Designing a minibinder against an acyl carrier protein

The target is an acyl carrier protein from Streptosporangiaceae, and the sequence used here may be just one domain of it. The site is a largely helical surface with adjoining loops, where hydrophobic side chains lie among charged ones. The binder is a helical miniprotein of 90 residues.

Target sequence: MLRERLAELVSKASGGDLAAADVLAADCSLPALGLNSLAYLRLIDMVETEFGCDVDLDGGYLDTLDGLAGHIAAHTGEDGDGEHSGGQRR

Starting binder: PSPRAIRRLLRQGLAFANQLERAGEARDRRRVRRVLPQYERVVGRVKRAAREGSNAAAVSFALVIRAAAYLARRYGLEEIFRGFFRRMLA

Co-folded model of the target and the binder:
Amino acid sequence: MLRERLAELVSKASGGDLAAADVLAADCSLPALGLNSLAYLRLIDMVETEFGCDVDLDGGYLDTLDGLAGHIAAHTGEDGDGEHSGGQRR
Amino acid sequence: PSPRAIRRLLRQGLAFANQLERAGEARDRRRVRRVLPQYERVVGRVKRAAREGSNAAAVSFALVIRAAAYLARRYGLEEIFRGFFRRMLA
């Protein structure tokens, strides 16, 4: 599940300060959970590296787990576009 | 500058921010003073791009400033970072 994978990445980006289960259970934003700005930088890098999609830093979706998951699902080549993943060079 | 160029700057910034954190953990103020100008150079490029109208750069600038504020508070480096903040937030 993408949401569960992202919670693991958030936990890893925090250096383990946030448990993945707590991230999954949260009803508040990642900053409200205590995700510091350095951990945010790590998370952004991890998401781009793992999913191969660009993360817009001015996107409102960065604040929540579900927002990030929705963005990634909408923009990854894993959604049945594997033959041409990242292949639009026009 | 392109969003991709801004992301490259952020990766450079992350590398220096990690070095600042390790130096702060080690209470190595000499290393903090040595690395902080390198971080500042990256932040300055992001600030310049933000002034030139890049939304991605403006959001990125806020993030790298907040990361510096986190580091200064977490590791008691407020005095060392004072000049950095004065220059970048002027």

Every structure and outcome described here is computed, and none has been measured.

At the start, binder helix 1 faces the target's Leu41, Arg42, Asp45 and Glu48, while helix 3 reaches from the target's Leu57 and Asp58 to its Ser37 and Leu38. Each variant is made from, and compared with, the template, meaning the best design so far. Changes always refer to binder residues.

What does Arg11→Lys, in helix 1, do to binding?

Prediction: The variant scores level with the template, which stays in place. Arg11 forms salt bridges with target Asp45 and Glu48, whereas lysine keeps the positive charge but pairs only with Asp45. The link from this position to Glu48 appears dispensable.

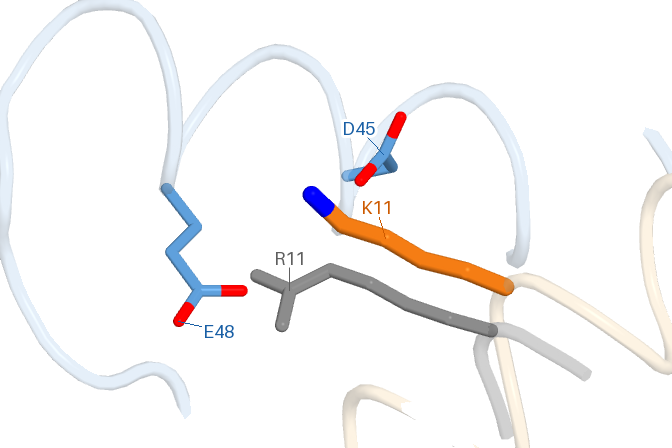
Arg11→Lys beside target Asp45 and Glu48, with the old side chain in gray, the new one in orange and target residues in blue. Only one of the repeated predictions is pictured each time, with dashes for its possible hydrogen bonds; a bond that most other predictions lack is treated as absent in the text.

How does Val59→Arg, in helix 3, fare?

Prediction: Predicted affinity is essentially unchanged, and valine stays. Arginine lies against target Leu57 and Asp58 as valine does, and adds a hydrogen bond to the Leu57 backbone. The cost of ordering a long, flexible side chain may offset that bond.

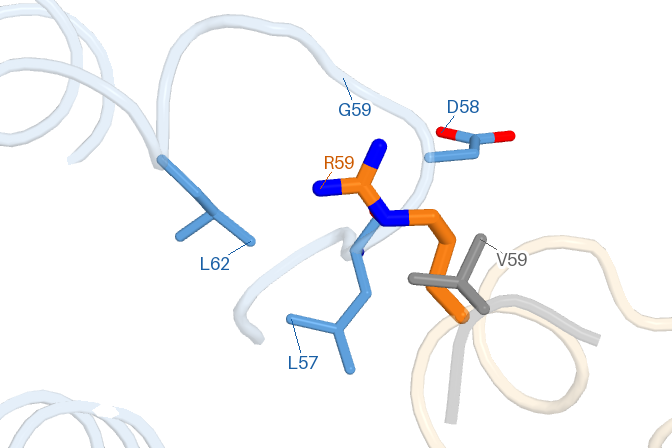
Val59→Arg with target Leu57, Asp58, Gly59 and Leu62.

What happens with Asn18→Ile, in helix 1?

Prediction: The predicted effect is neutral, so the template is retained. Asn18 hydrogen-bonds to target Arg42, which the nonpolar isoleucine only grazes. Elsewhere, binder Asn55 settles against target Asp58 and binder Leu63 against target Tyr40. Either these contacts compensate or the hydrogen bond contributes little.

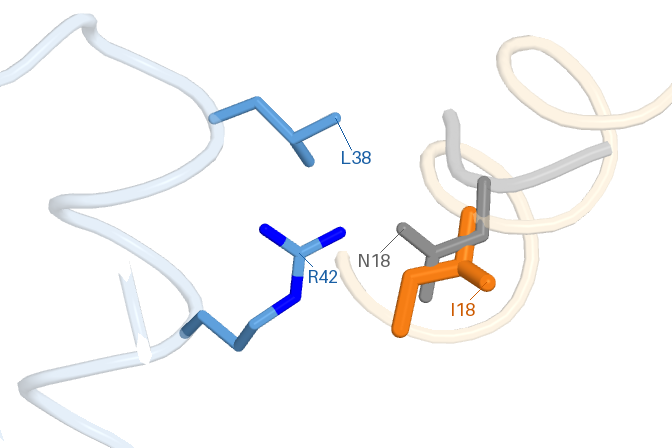
Asn18→Ile with target Leu38 and Arg42.

What follows from Arg7→Lys/Glu21→Asp, which shortens two helix 1 side chains while keeping their charges?

Prediction: Predicted affinity increases greatly, and this variant becomes the template. Lys7 keeps arginine's salt bridge to target Glu48 and its hydrogen bond to the backbone of target Val55, but leaves target Asp54 and meets Leu57 instead. Asp21, like glutamate, rests on target Leu38 and pairs with Arg42. Binder Arg74 also gains a salt bridge to target Asp17, while binder Leu63 loses touch with target Ser37. Shorter side chains may make the shared interactions with less strain, though this variant alone cannot apportion the credit.

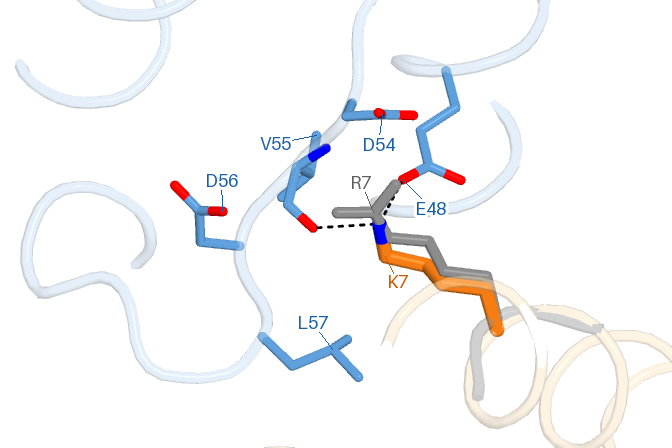
Arg7→Lys with target Glu48, Asp54, Val55, Asp56 and Leu57.

How does the design respond to Arg66→Gly, in helix 3?

Prediction: The change is predicted to improve binding and is carried forward. Neither residue has more than marginal contact with target Ser37. However, binder Leu63 now nestles against target Ser37 and Tyr40, while the bridge from binder Arg74 to target Asp17 disappears. Glycine usually destabilizes helices, but removing a bulky side chain here may let helix 3 sit more snugly.

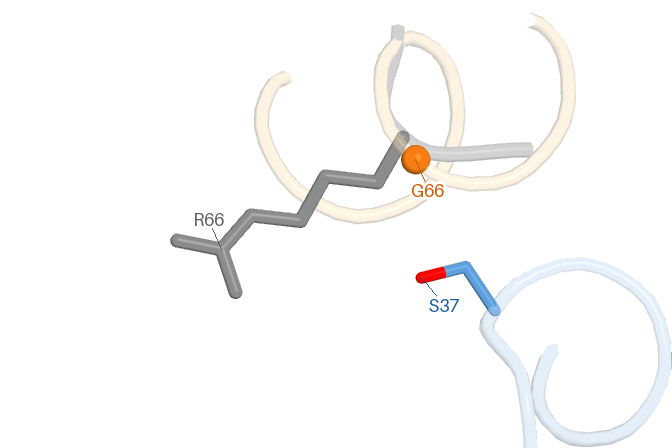
Arg66→Gly with target Ser37.

What does Arg11→Lys do on the current template?

Prediction: Predicted affinity holds steady, and arginine is kept. This time lysine reproduces the salt bridges to both target Asp45 and Glu48. Either positive side chain seems to suit this acidic patch.

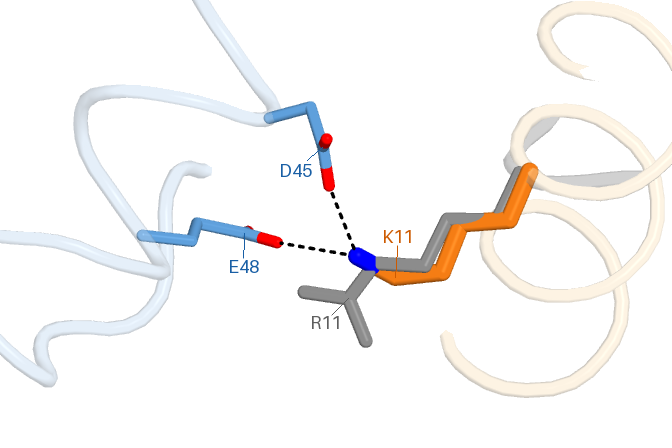
Arg11→Lys with target Asp45 and Glu48.

Where does Leu10→Lys/Arg11→Gln, in helix 1, leave the design?

Prediction: It scores below the template and is set aside. Leu10 sits against target Leu41 and Leu57, whereas Lys10 gives up both to pair with target Glu48. Gln11 loses arginine's salt bridges and only brushes target Asp45. Binder Lys7 also loses its bridge to target Glu48, its bond to the Val55 backbone and its contact with Leu57. A charge at position 10 plausibly spoils hydrophobic packing and competes with Lys7, although the two changes are not separated.

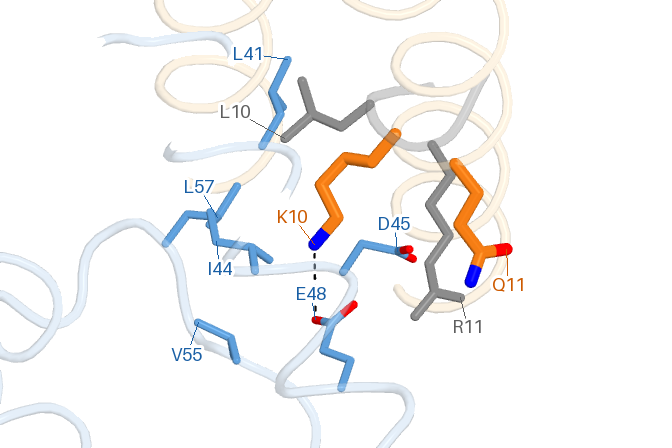
Leu10→Lys/Arg11→Gln with target Leu41, Ile44, Asp45, Glu48, Val55 and Leu57.

What is the effect of Arg74→Tyr, in helix 3?

Prediction: No real difference in binding is predicted, and the template stands. Arg74 now only skims target Asp17, and tyrosine finds no lasting partner. The position seems peripheral to the interface.

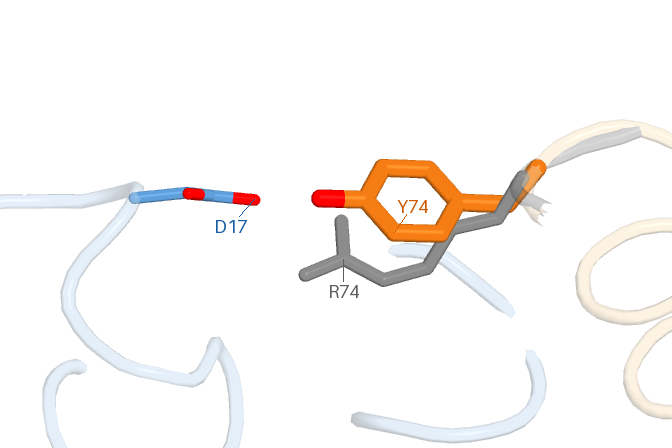
Arg74→Tyr with target Asp17.

What comes of Ser60→Leu, also in helix 3?

Prediction: The predicted effect is positive, and Leu60 joins the template. Serine lightly touches target Leu57, and leucine makes similarly faint contact with target Leu41 and Leu57. Meanwhile binder Leu10 gains contact with target Ile44, and binder Lys7 loses it with target Leu57. A nonpolar side chain may fit better beside this hydrophobic patch, but its own contacts are too slight to explain the gain fully.

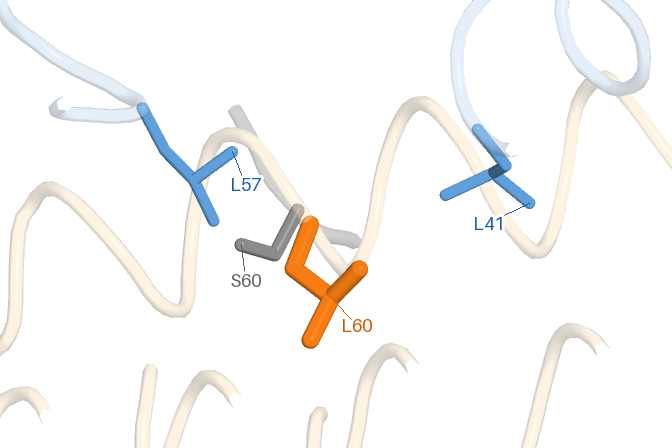
Ser60→Leu with target Leu41 and Leu57.

How does Leu14→Tyr/Asp21→Trp, placing two aromatic residues in helix 1, compare?

Prediction: Predicted affinity decreases sharply, and neither change is kept. Tyr14 meets the same target residues as leucine: Leu41, Arg42 and Asp45. Trp21 still touches target Leu38 but cannot form aspartate's salt bridge to Arg42, and binder Leu10 loses contact with target Leu41. The missing charge pair, crowding by the rings, or both could be responsible.

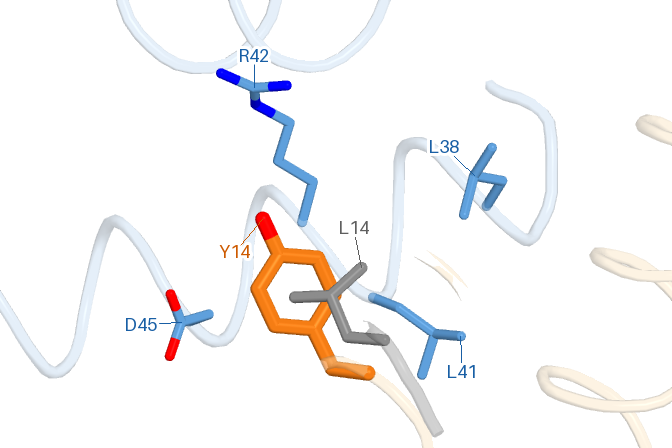
Leu14→Tyr with target Leu38, Leu41, Arg42 and Asp45.

What about Asn55→Arg/Ile80→Leu, in helices 3 and 4?

Prediction: The variant scores about the same as the template and is not adopted. Arg55 leans on target Asp58 as asparagine does, forming no salt bridge despite the opposite charges. Position 80 has no stable contact with the target before or after.

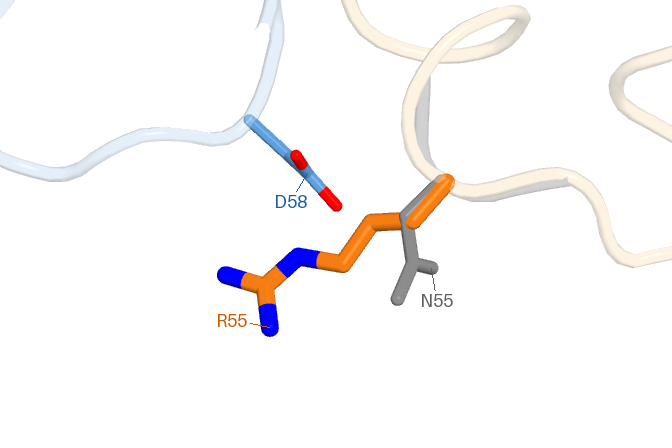
Asn55→Arg with target Asp58, the old binder superimposed on the new pose.

How does Arg11→His, in helix 1, turn out?

Prediction: It is predicted neither to improve nor to impair binding, so Arg11 remains. Histidine only grazes target Asp45 and Glu48, giving up the salt bridges at no evident cost. This suggests that the earlier decline with Leu10→Lys/Arg11→Gln owes more to position 10, although glutamine is not tested alone.

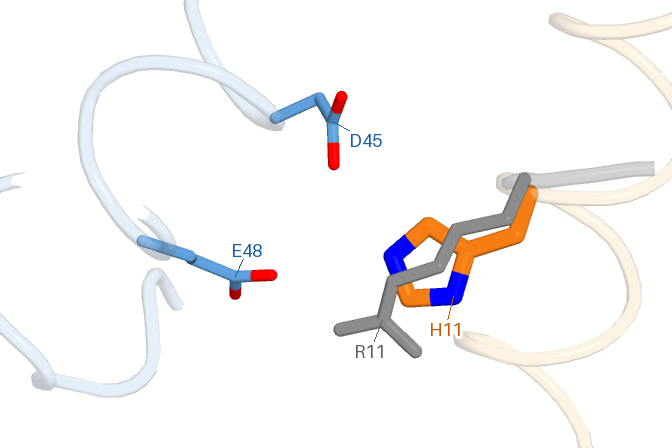
Arg11→His with target Asp45 and Glu48.

What does Ala17→Ser, in helix 1, bring?

Prediction: The predicted effect is negligible, and alanine stays. Both small residues sit just within reach of target Leu38, and the added hydroxyl finds no hydrogen bond with the target.

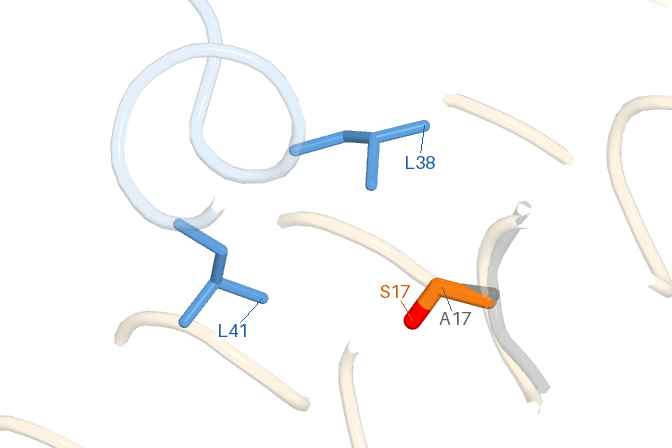
Ala17→Ser with target Leu38 and Leu41.

What happens when Asp21→Glu restores the starting residue at that helix 1 position?

Prediction: Predicted affinity stays about the same, and the template keeps Asp21. Glutamate preserves the salt bridge to target Arg42 but loses contact with Leu38, and binder Ala56 parts from target Leu57. Since either acid serves, the large gain from Arg7→Lys/Glu21→Asp probably comes mainly from Lys7, with the caveat that the template has changed since then.

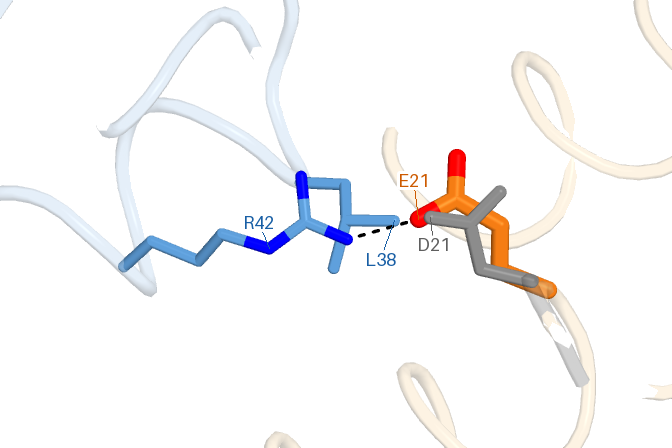
Asp21→Glu with target Leu38 and Arg42.

How does Val64→His, in helix 3, score?

Prediction: It scores on a par with the template, which is retained. Valine hardly reaches target Leu41, whereas histidine presses against it, and binder Leu60 makes fuller contact with target Leu57. The cost of partly burying a polar ring may cancel the extra packing.

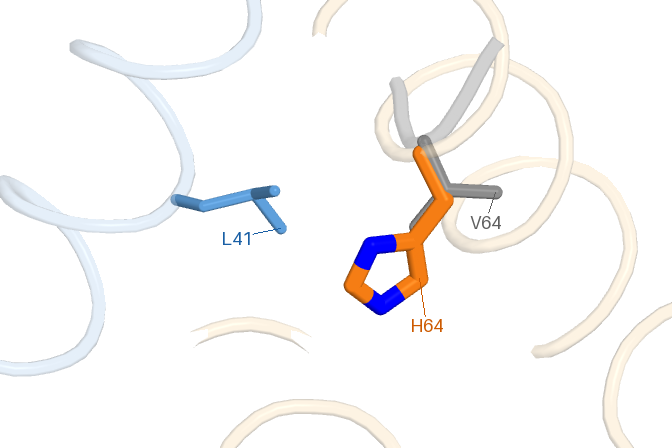
Val64→His with target Leu41.

What results from Val59→His/Ala67→Tyr, both in helix 3?

Prediction: The pair is predicted to impair binding severely and is dropped. In the template, Val59 lies against target Leu57 and Asp58, and Ala67 against target Ser37 and Leu38. The variant cannot be placed reliably on the target, so its contacts are unknown. Tyrosine may be too large for the space alanine fills, especially as position 59 has tolerated arginine, but a contribution from histidine cannot be excluded.

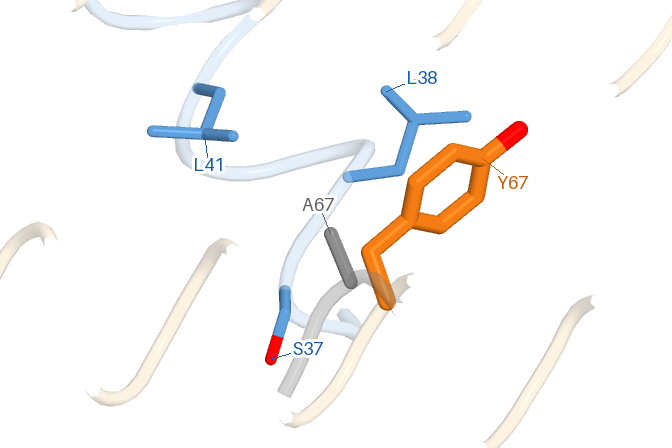
Ala67→Tyr with target Ser37, Leu38 and Leu41.

What does Ile80→Leu, in helix 4, do by itself?

Prediction: Predicted affinity is little changed, and isoleucine stays. Neither side chain keeps any contact with the target, in line with the neutral result when this change accompanies Asn55→Arg.

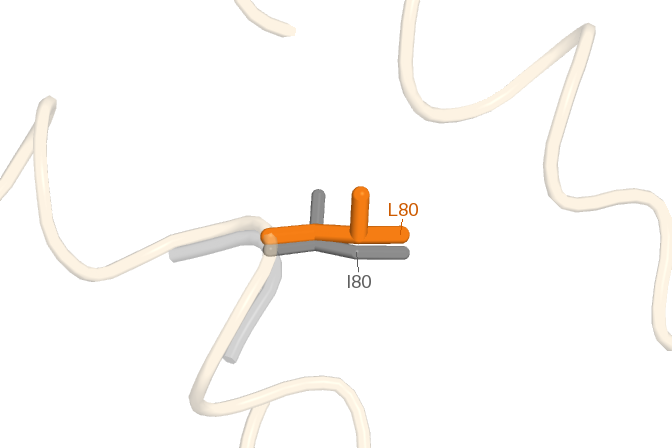
Ile80→Leu, with no target residue near enough to be drawn.

The best design overall carries Arg7→Lys/Glu21→Asp/Ser60→Leu/Arg66→Gly. It scores far above the start in predicted binding, and its interface is modelled with confidence.

Final binder: PSPRAIKRLLRQGLAFANQLDRAGEARDRRRVRRVLPQYERVVGRVKRAAREGSNAAAVLFALVIGAAAYLARRYGLEEIFRGFFRRMLA

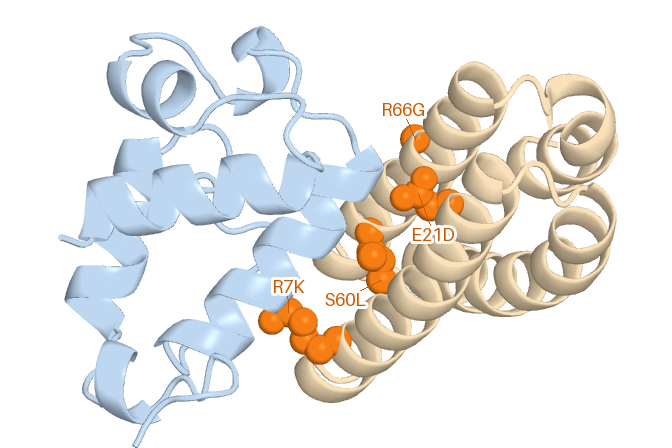
The whole final complex, with the target in pale blue, the binder in pale orange and the side chains that differ from the start as orange spheres.

The predictions favor a binder that covers the target's Leu38, Leu41, Ile44 and Leu57 with nonpolar side chains. Binder Leu10 and Leu14 do this from helix 1, joined by Ala56, Val59, Leu63, Ala67, Tyr70 and Leu71 from helix 3, though several of these are supported only by modelled contacts. Alongside them, leucine is favored over serine at binder position 60 and glycine over arginine at 66, perhaps because they help other residues pack.

Around that core, the predictions favor lysine at binder position 7, meeting target Glu48 and the Val55 backbone, and either acidic residue at 21, facing target Arg42. Binder position 11 accepts arginine, lysine or histidine, and the changes tried at 17, 18, 55, 64, 74 and 80 make little predicted difference, as does arginine at 59. The warnings come from paired changes and are therefore less certain: avoid a charge at 10, large aromatic residues at 14 and 21 together, and a bulky ring at 67, at least alongside histidine at 59.